The target was a response regulator.

Target sequence: MTRVMIVDDSEESRLLLKDFLLAHNHDVVGEASDGIEAIEKYYSIKPELIFLDLVMPNLDGLSVLKKIRSQDHSSKIIVITGNDDQNIFNECTKLGVLAFLIKPFNLNDVLDIIYFSNEITLMK

Starting nanobody, numbered sequentially along its chain: QLQLVESGGGLVQAGGSLRLSCTASGSLSLAGWFRQGPGKEREFVAYIQWNIGITYYADSVKGRFTISRDNAKNTLYLQMNSLKSEDTAVYYCAATGSGPDGEAVWGKGTRVTVSS

Structure prediction before any mutation:
């Protein structure tokens, strides 16, 4: 059971992903609908795995990612995005993002990513 | 059911090169290489997110190993350069895309021995 936080400005998208994760024995310990809320909840919750939508109002997901990584290199982060911009993928990978979900994505891809993230050791 | 068949293992001198292949019988989502050295636990080597081609490496192999894919052949590769004795291991291909609950399917492994 993985402690998961979902960051996405779409309530429908969050609910769909949340229900799927709960049905597959993962604990959704937090949700955020914008980048400012995401940073606040990240500090209070300290989730093991974060699903982070890059496109949000107010503070975008890349800014959230940079903020989290300024203090924490251990959280597993999966980026959700509607486009496949290689420059953004490269920047996110340098910041330690483990995988990308390109909208529209198959929910079974979420399980694949969780499995591989659990098999990979973060220690050098 | 997804099946993975590794090949390309063998004996090689330190400083040498070897290319491993892993052919899959079905659709792939995440695919990668793990290894288990003598007396060690299995460890991550590299993986690729198949549809977008983004690659990830363990620190111990960065700059020496290259993971790649061939969509037409449904085949995963690991190019291993500048091999060291500590790279001696059984190398396993693992991939997801067809398993229940996201579980990976594992190949039987291919042995790589690096001699000094």
């Amino acid at each position: 059971m993985t402690r998961v936080m979902i960051v996405d400005d779409s309530e429908e998208s969050r609910l769909l992903l949340k229900d799927f994760l709960l049905a597959h024995n993962h604990d959704v310990v937090g949700e955020a609908s914008d980048g400012i809320e995401a940073i606040e909840k990240y500090y209070s919750i300290k989730p093991e795995l974060i699903f982070l939508d890059l496109v949000m109002p107010n503070l975008d997901g890349l800014s959230v990612l940079k903020k989290i990584r300024s203090q924490d290199h251990s959280s597993k982060i999966i980026v959700i995005t509607g486009n496949d911009d290689q420059n953004i993928f490269n920047e996110c990978t340098k910041l330690g993002v483990l995988a990308f979900l390109i909208k529209p994505f198959n929910l079974n891809d979420v399980l694949d990513i969780i499995y591989f993230s659990n098999e990979i050791t973060l220690m050098k | 059911q997804l099946q993975l068949v590794e090949s390309g293992g063998g004996l090689v001198q330190a400083g040498g090169s070897l290319r491993l292949s892993c052919t899959a019988s079905g659709s792939l989502s995440l695919a990668g290489w793990f290894r288990q050295g003598p007396g060690k636990e299995r460890e991550f080597v590299a993986y690729i997110q198949w549809n977008i081609g983004i690659t990830y490496y363990a620190d111990s192999v960065k700059g020496r190993f290259t993971i790649s894919r061939d969509n037409a052949k449904n085949t995963l590769y690991l190019q291993m350069n500048s091999l060291k004795s500590e790279d001696t291991a059984v190398y396993y291909c693992a991939a997801t895309g067809s398993g229940p609950d996201g579980e990976a399917v594992w190949g039987k492994g291919t042995r790589v021995t690096v001699s000094s």

All structures and outcomes here were computed predictions, untested by experiment.

## Trial 1: S29->N + T96->L

In the starting binder, the first parent sequence, S29 hydrogen-bonded to target D112, and T96 rested against target D112 and F116. S29->N + T96->L probably impaired binding severely, according to the prediction. The variant could not be placed reliably on the target, and neither substitution could be blamed alone.

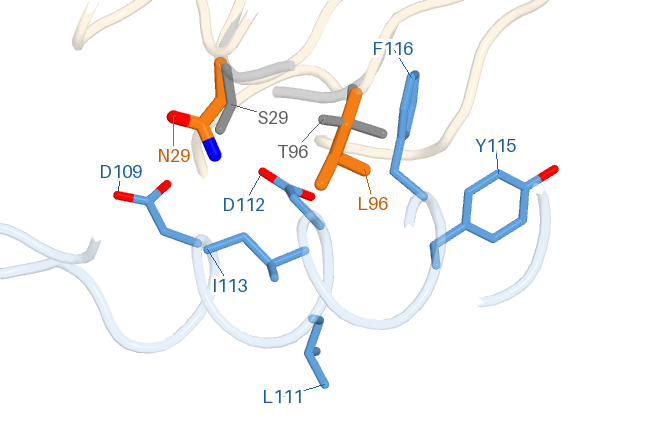
S29->N + T96->L is overlaid on the parent's pose near target D109, D112 and F116, with old side chains gray, new ones orange and target residues blue. Throughout, dashed lines are the polar contacts of just the one model drawn; the text follows the consensus of the predictions, so the two can differ.

## Trial 2: L30->R

Binder L30 lay against target D112, I113 and F116. With L30->R, the direction of predicted binding was downward. No dependable pose emerged. Although arginine might have paired with D112, its charge probably suited the two hydrophobic neighbours poorly.

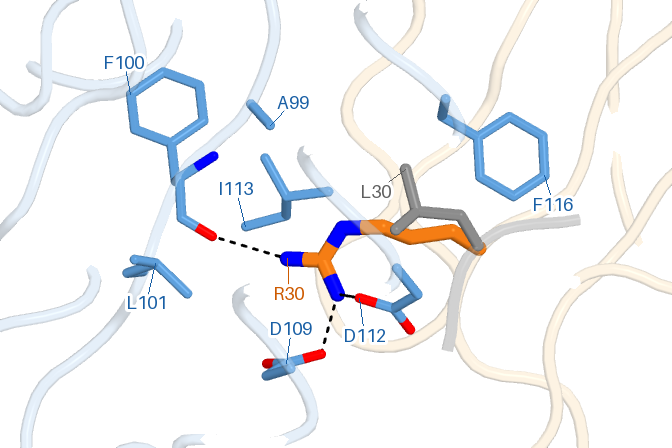
L30->R is shown beside target D112, I113 and F116.

## Trial 3: I52->P + G102->S

Binder I52 contacted target F100, while G102 only grazed target L111, D112 and Y115. The I52->P + G102->S variant's predicted affinity sank far below that of the parent sequence. Its contacts were uncertain. Adding proline and removing glycine both restrict the backbone, so either might have distorted a loop.

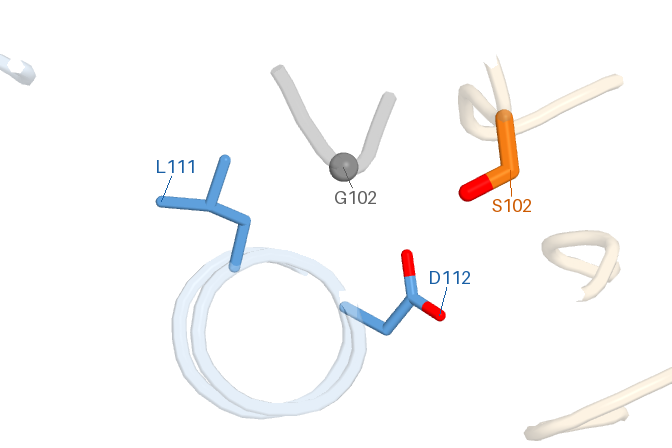
G102->S is overlaid on the parent's pose near target L111 and D112.

## Trial 4: T96->N

Binder T96 sat against target D112 and F116. Carrying T96->N, the binder was predicted to underperform the parent sequence by a wide margin. It had no reliable pose, but a polar amide was plausibly a poor replacement for threonine's compact, methyl-bearing branch beside an aromatic ring.

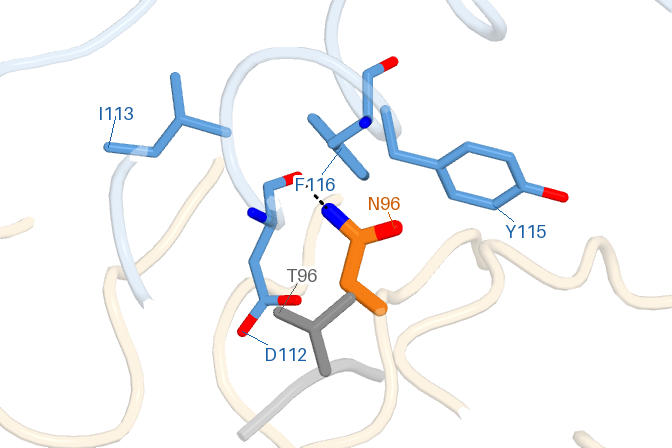
T96->N is shown with target D112, Y115 and F116.

## Trial 5: A104->Y

The methyl group of binder A104 touched target Y115. A104->Y was expected to impair binding. The tyrosine's contacts could not be established, though its ring may have been too large for the space beside Y115.

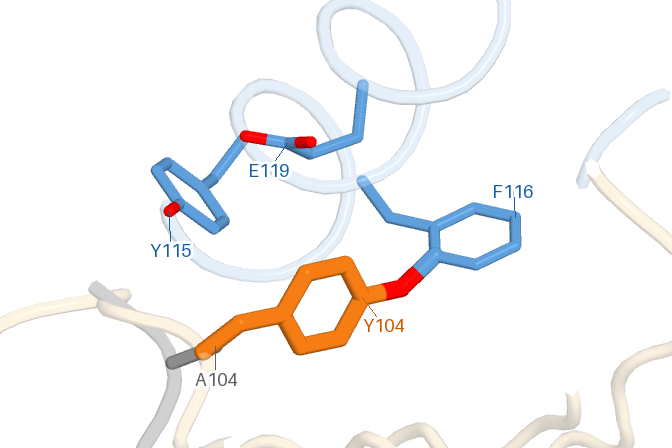
A104->Y is shown near target Y115, F116 and E119.

## Trial 6: I54->T

Binder I54 nestled against target F89 and F100. For I54->T, modelled binding pointed steeply downward. No trustworthy complex resulted. Threonine kept the branched shape but was smaller and more polar, which suggested that the two rings needed a fuller hydrophobic partner.

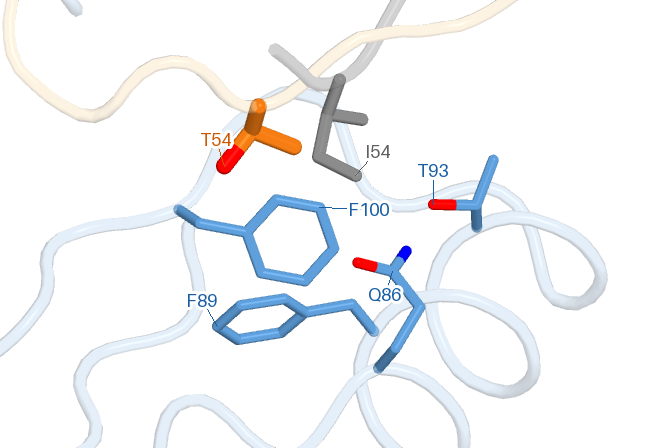
I54->T is shown beside target F89 and F100.

## Trial 7: I54->T + S98->G

Binder I54 touched target F89 and F100, whereas binder S98 had no lasting contact. The computed affinity of the I54->T + S98->G variant fell far below the parent sequence's. Its pose was unresolved. I54->T had been enough for such a loss by itself, and the glycine brought no evident rescue.

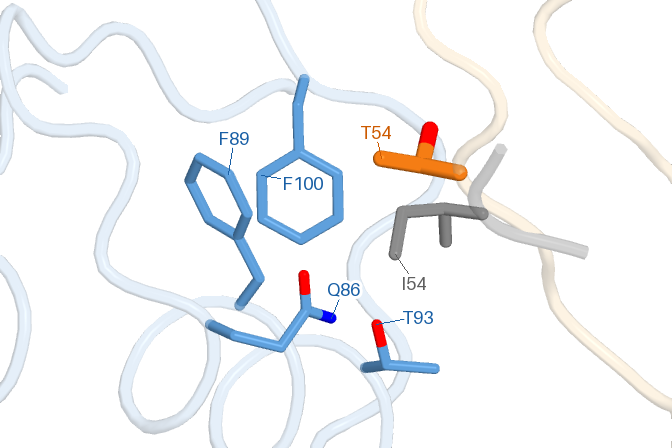
I54->T is shown among target Q86, F89, T93 and F100.

## Trial 8: Y47->V + E103->R

Binder Y47 hydrogen-bonded to the backbone of target L98 and leaned on target F116 and I120, while binder E103 touched target Y115. With Y47->V + E103->R, the binder greatly underperformed the parent sequence in predicted binding. New contacts could not be assigned. Valine lacked tyrosine's reach and hydroxyl, a likely cost, but the charge reversal at 103 may also have mattered.

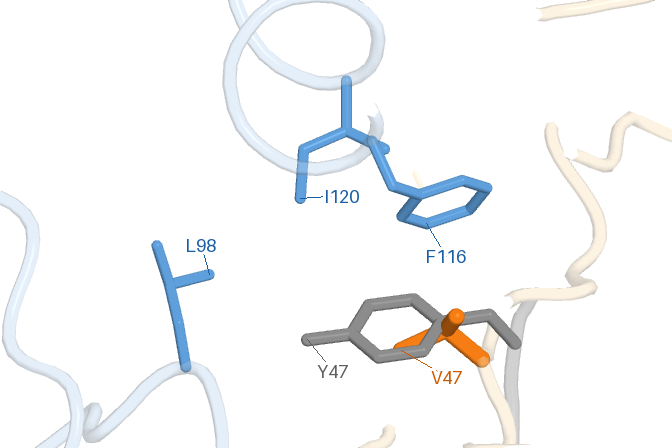
Y47->V is shown with target L98, F116 and I120.

## Trial 9: I54->Y

I54->Y placed an aromatic ring where the binder's isoleucine had met target F89 and F100. It was predicted to impair binding greatly. No convincing pose was found. Aromatic neighbours did not guarantee a home for another ring, and tyrosine's size or flat shape probably fitted badly.

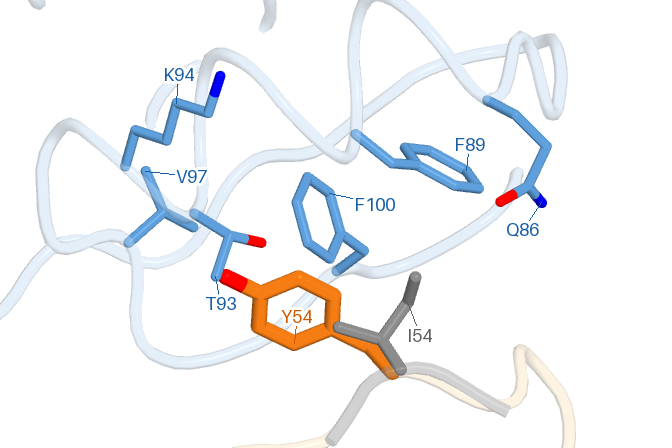
I54->Y is overlaid on the parent's pose near target F89, T93 and F100.

## Trial 10: I54->T + E103->Y

Binder I54 contacted target F89 and F100, and binder E103 lay along target Y115. Under I54->T + E103->Y, the direction of computed binding was sharply downward. The complex was too uncertain to show whether the new tyrosine met Y115. Any benefit it offered apparently failed to offset threonine at 54.

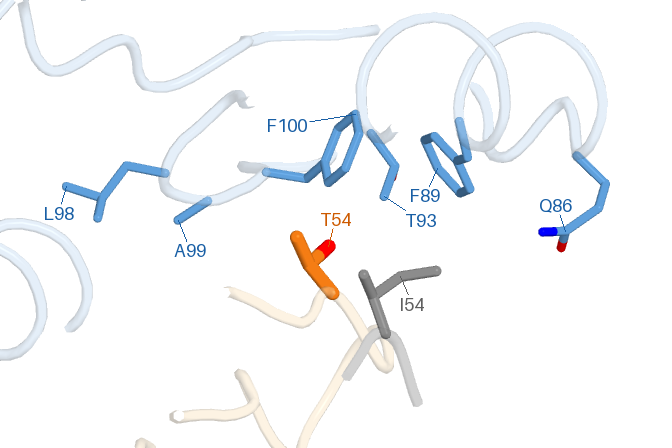
I54->T is shown near target F89, L98 and F100.

## Trial 11: I54->R + D101->L

Binder I54 sat against target F89 and F100, while binder D101 merely brushed target H24 and L111. The I54->R + D101->L variant's expected affinity dropped far below that of the parent sequence. It had no well-defined pose. A charge beside two phenylalanines was a plausible cause, although the substitutions were not separated.

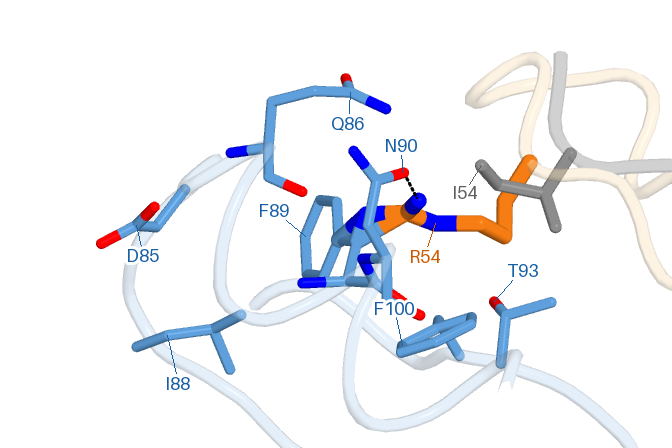
I54->R is shown among target Q86, F89, T93 and F100.

## Trial 12: S29->A

Binder S29 both touched target D112 and hydrogen-bonded to it. The binder carrying S29->A was modelled as binding far less well than the parent sequence. Its placement was unreliable. Alanine presumably gave up the hydrogen bond without adding any contact in return.

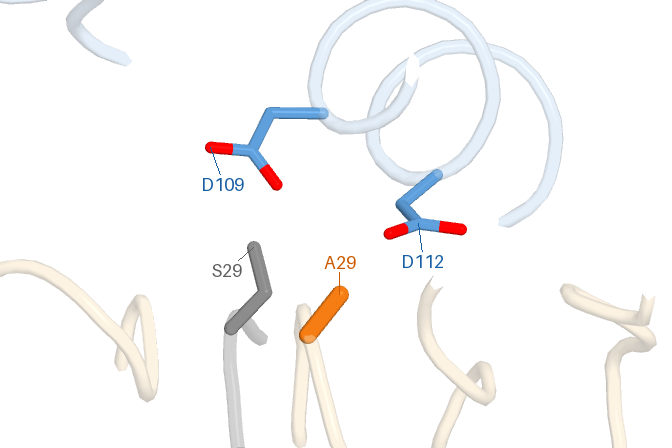
S29->A is shown beside target D109 and D112.

## Trial 13: G97->Y + A104->V

Binder G97 skimmed target D112, and A104 touched target Y115. G97->Y + A104->V was predicted to improve binding, and the variant became the parent sequence.

V104 reached both Y115 and E119 of the target, while Y97 still only skimmed D112. Binder W106 gained contact with target E119, and binder E103 lost its contact with Y115. Valine may have filled space that alanine left open, without tyrosine's bulk, but this trial alone could not divide the credit.

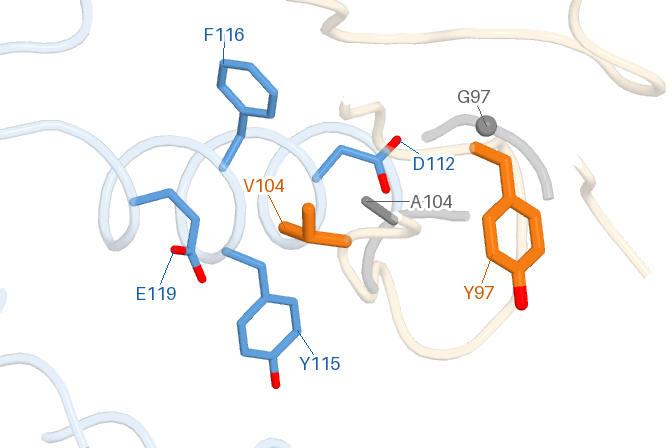
G97->Y + A104->V is shown with target D112, Y115, F116 and E119.

## Trial 14: I54->T + V104->S

Binder I54 met target F89 and F100, and V104 met target Y115 and E119. With I54->T + V104->S, predicted binding moved strongly downward. No credible pose remained. Both substitutions traded hydrophobic surface for a hydroxyl, but I54->T had been so costly alone that serine's share was unclear.

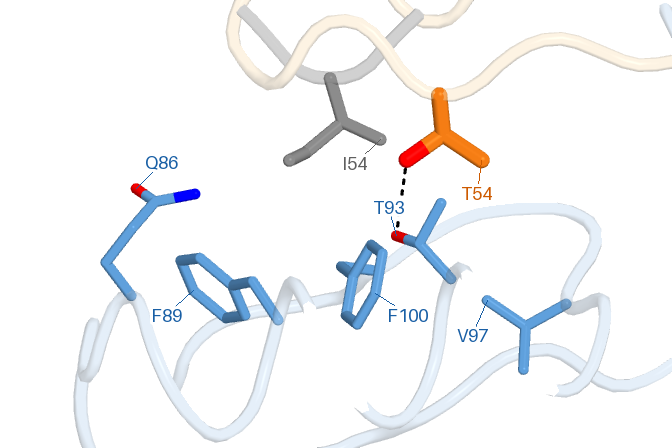
I54->T is shown near target F89, T93, V97 and F100.

## Trial 15: S29->L

S29->L removed the binder hydroxyl that hydrogen-bonded to target D112. The variant's predicted affinity rose above that of the parent sequence, and the substitution was carried forward.

L29 lay against target D109 and D112. Binder I52 gained a backbone hydrogen bond to target Q86 and contact with F89, and binder F34 reached target I120. Meanwhile, binder L30 lost target D112, and binder I54 lost target F100. Unlike alanine, leucine probably supplied enough surface to repay the missing hydrogen bond, perhaps helped by a small shift across the interface.

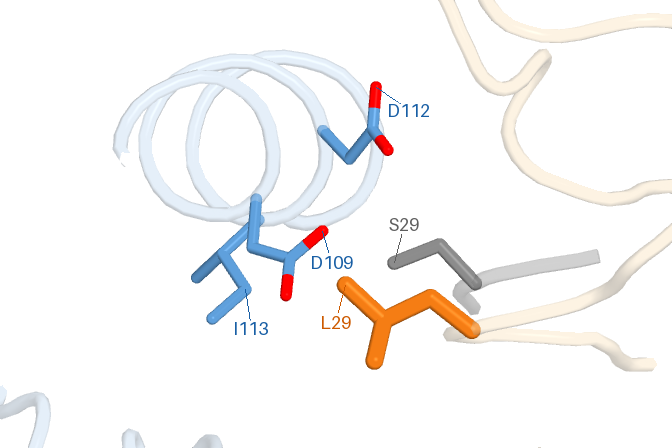
S29->L is shown beside target D109, D112 and I113.

## Trial 16: Y97->G

Binder Y97 made only glancing contact with target D112, and Y97->G restored the starting residue. This binder outperformed the parent sequence in computed binding and took its place.

G97 touched D112 just as lightly, and binder F34 lost target I120, so the contacts did not explain the gain. The result did suggest that valine at 104 had been the useful half of trial 13.

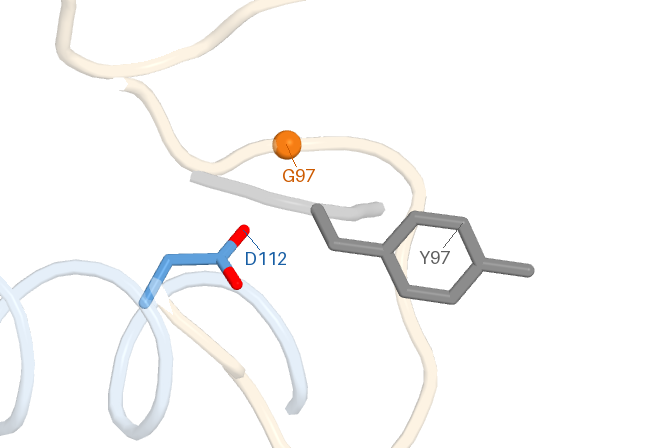
Y97->G is shown near target D112.

## Trial 17: L29->R + G102->D

Binder L29 rested on target D109 and D112, while G102 grazed target L111, D112 and Y115. For L29->R + G102->D, the direction of predicted binding was steeply downward, and the parent sequence was kept.

R29 formed salt bridges with both target aspartates, and D102 held no steady contact. Binder L30, F34 and Y47 gained contacts with target D112, I120 and L98, respectively. These gains did not explain the loss. Aspartate at 102 might have strained the loop or been repelled by target D112, or arginine might have been costly to bury.

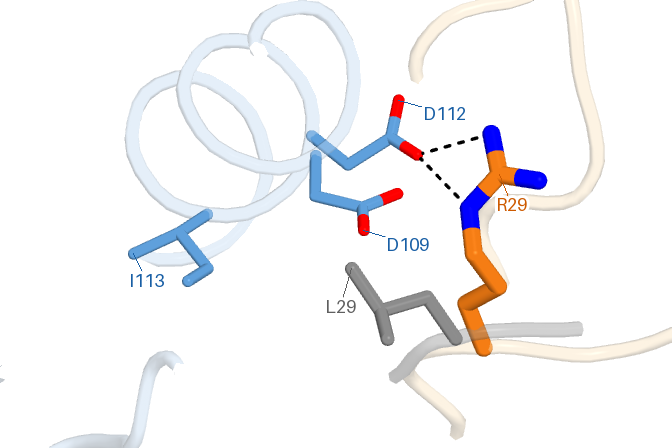
L29->R is shown with target D109, D112 and I113.

## The resulting design and the target's preferences

The best design came from trial 16. It differed from the start by S29->L + A104->V and was predicted to bind far better, with a confidently modelled interface.

Final sequence: QLQLVESGGGLVQAGGSLRLSCTASGSLLLAGWFRQGPGKEREFVAYIQWNIGITYYADSVKGRFTISRDNAKNTLYLQMNSLKSEDTAVYYCAATGSGPDGEVVWGKGTRVTVSS

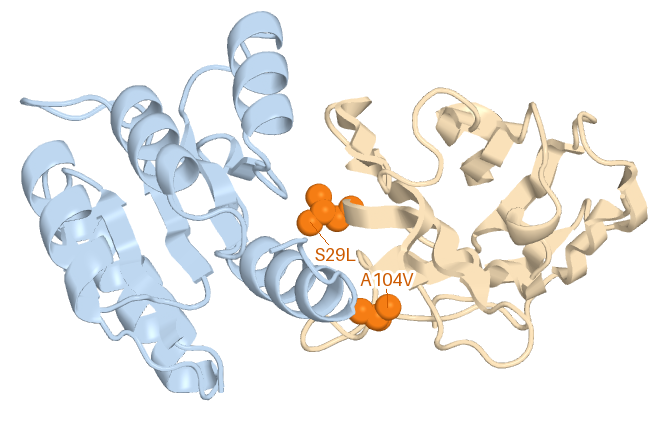
The whole final complex is shown with the target pale blue, the binder pale orange and the side chains from S29->L + A104->V as orange spheres.

The predictions favored a binder that covered the target's exposed hydrophobic residues with closely fitting side chains. Binder I52 covered target F89 and F100, and I54 met target F89 and T93. Binder L30, F34, Y47, T96 and V104 gathered around target F116. Polar links completed the interface: binder Y47 and Q49 hydrogen-bonded to the target backbone at L98 and F100, and binder R42 formed a salt bridge with target E119. Positions 34, 42 and 49 were never varied.

Among the residues tried, the predictions favored leucine at binder positions 29 and 30, isoleucine at 54, threonine at 96, glycine at 97 and a modest hydrophobe, valine, at 104. They disfavored alanine at 29, arginine at 30, threonine or tyrosine at 54, asparagine at 96 and tyrosine at 104. Replacing Y47, I52 or G102 also fared poorly, though each was tested only in a pair. Overall, they favored well-sized aliphatic side chains, even beside the target's aspartates, where new salt bridges did not ensure a better design.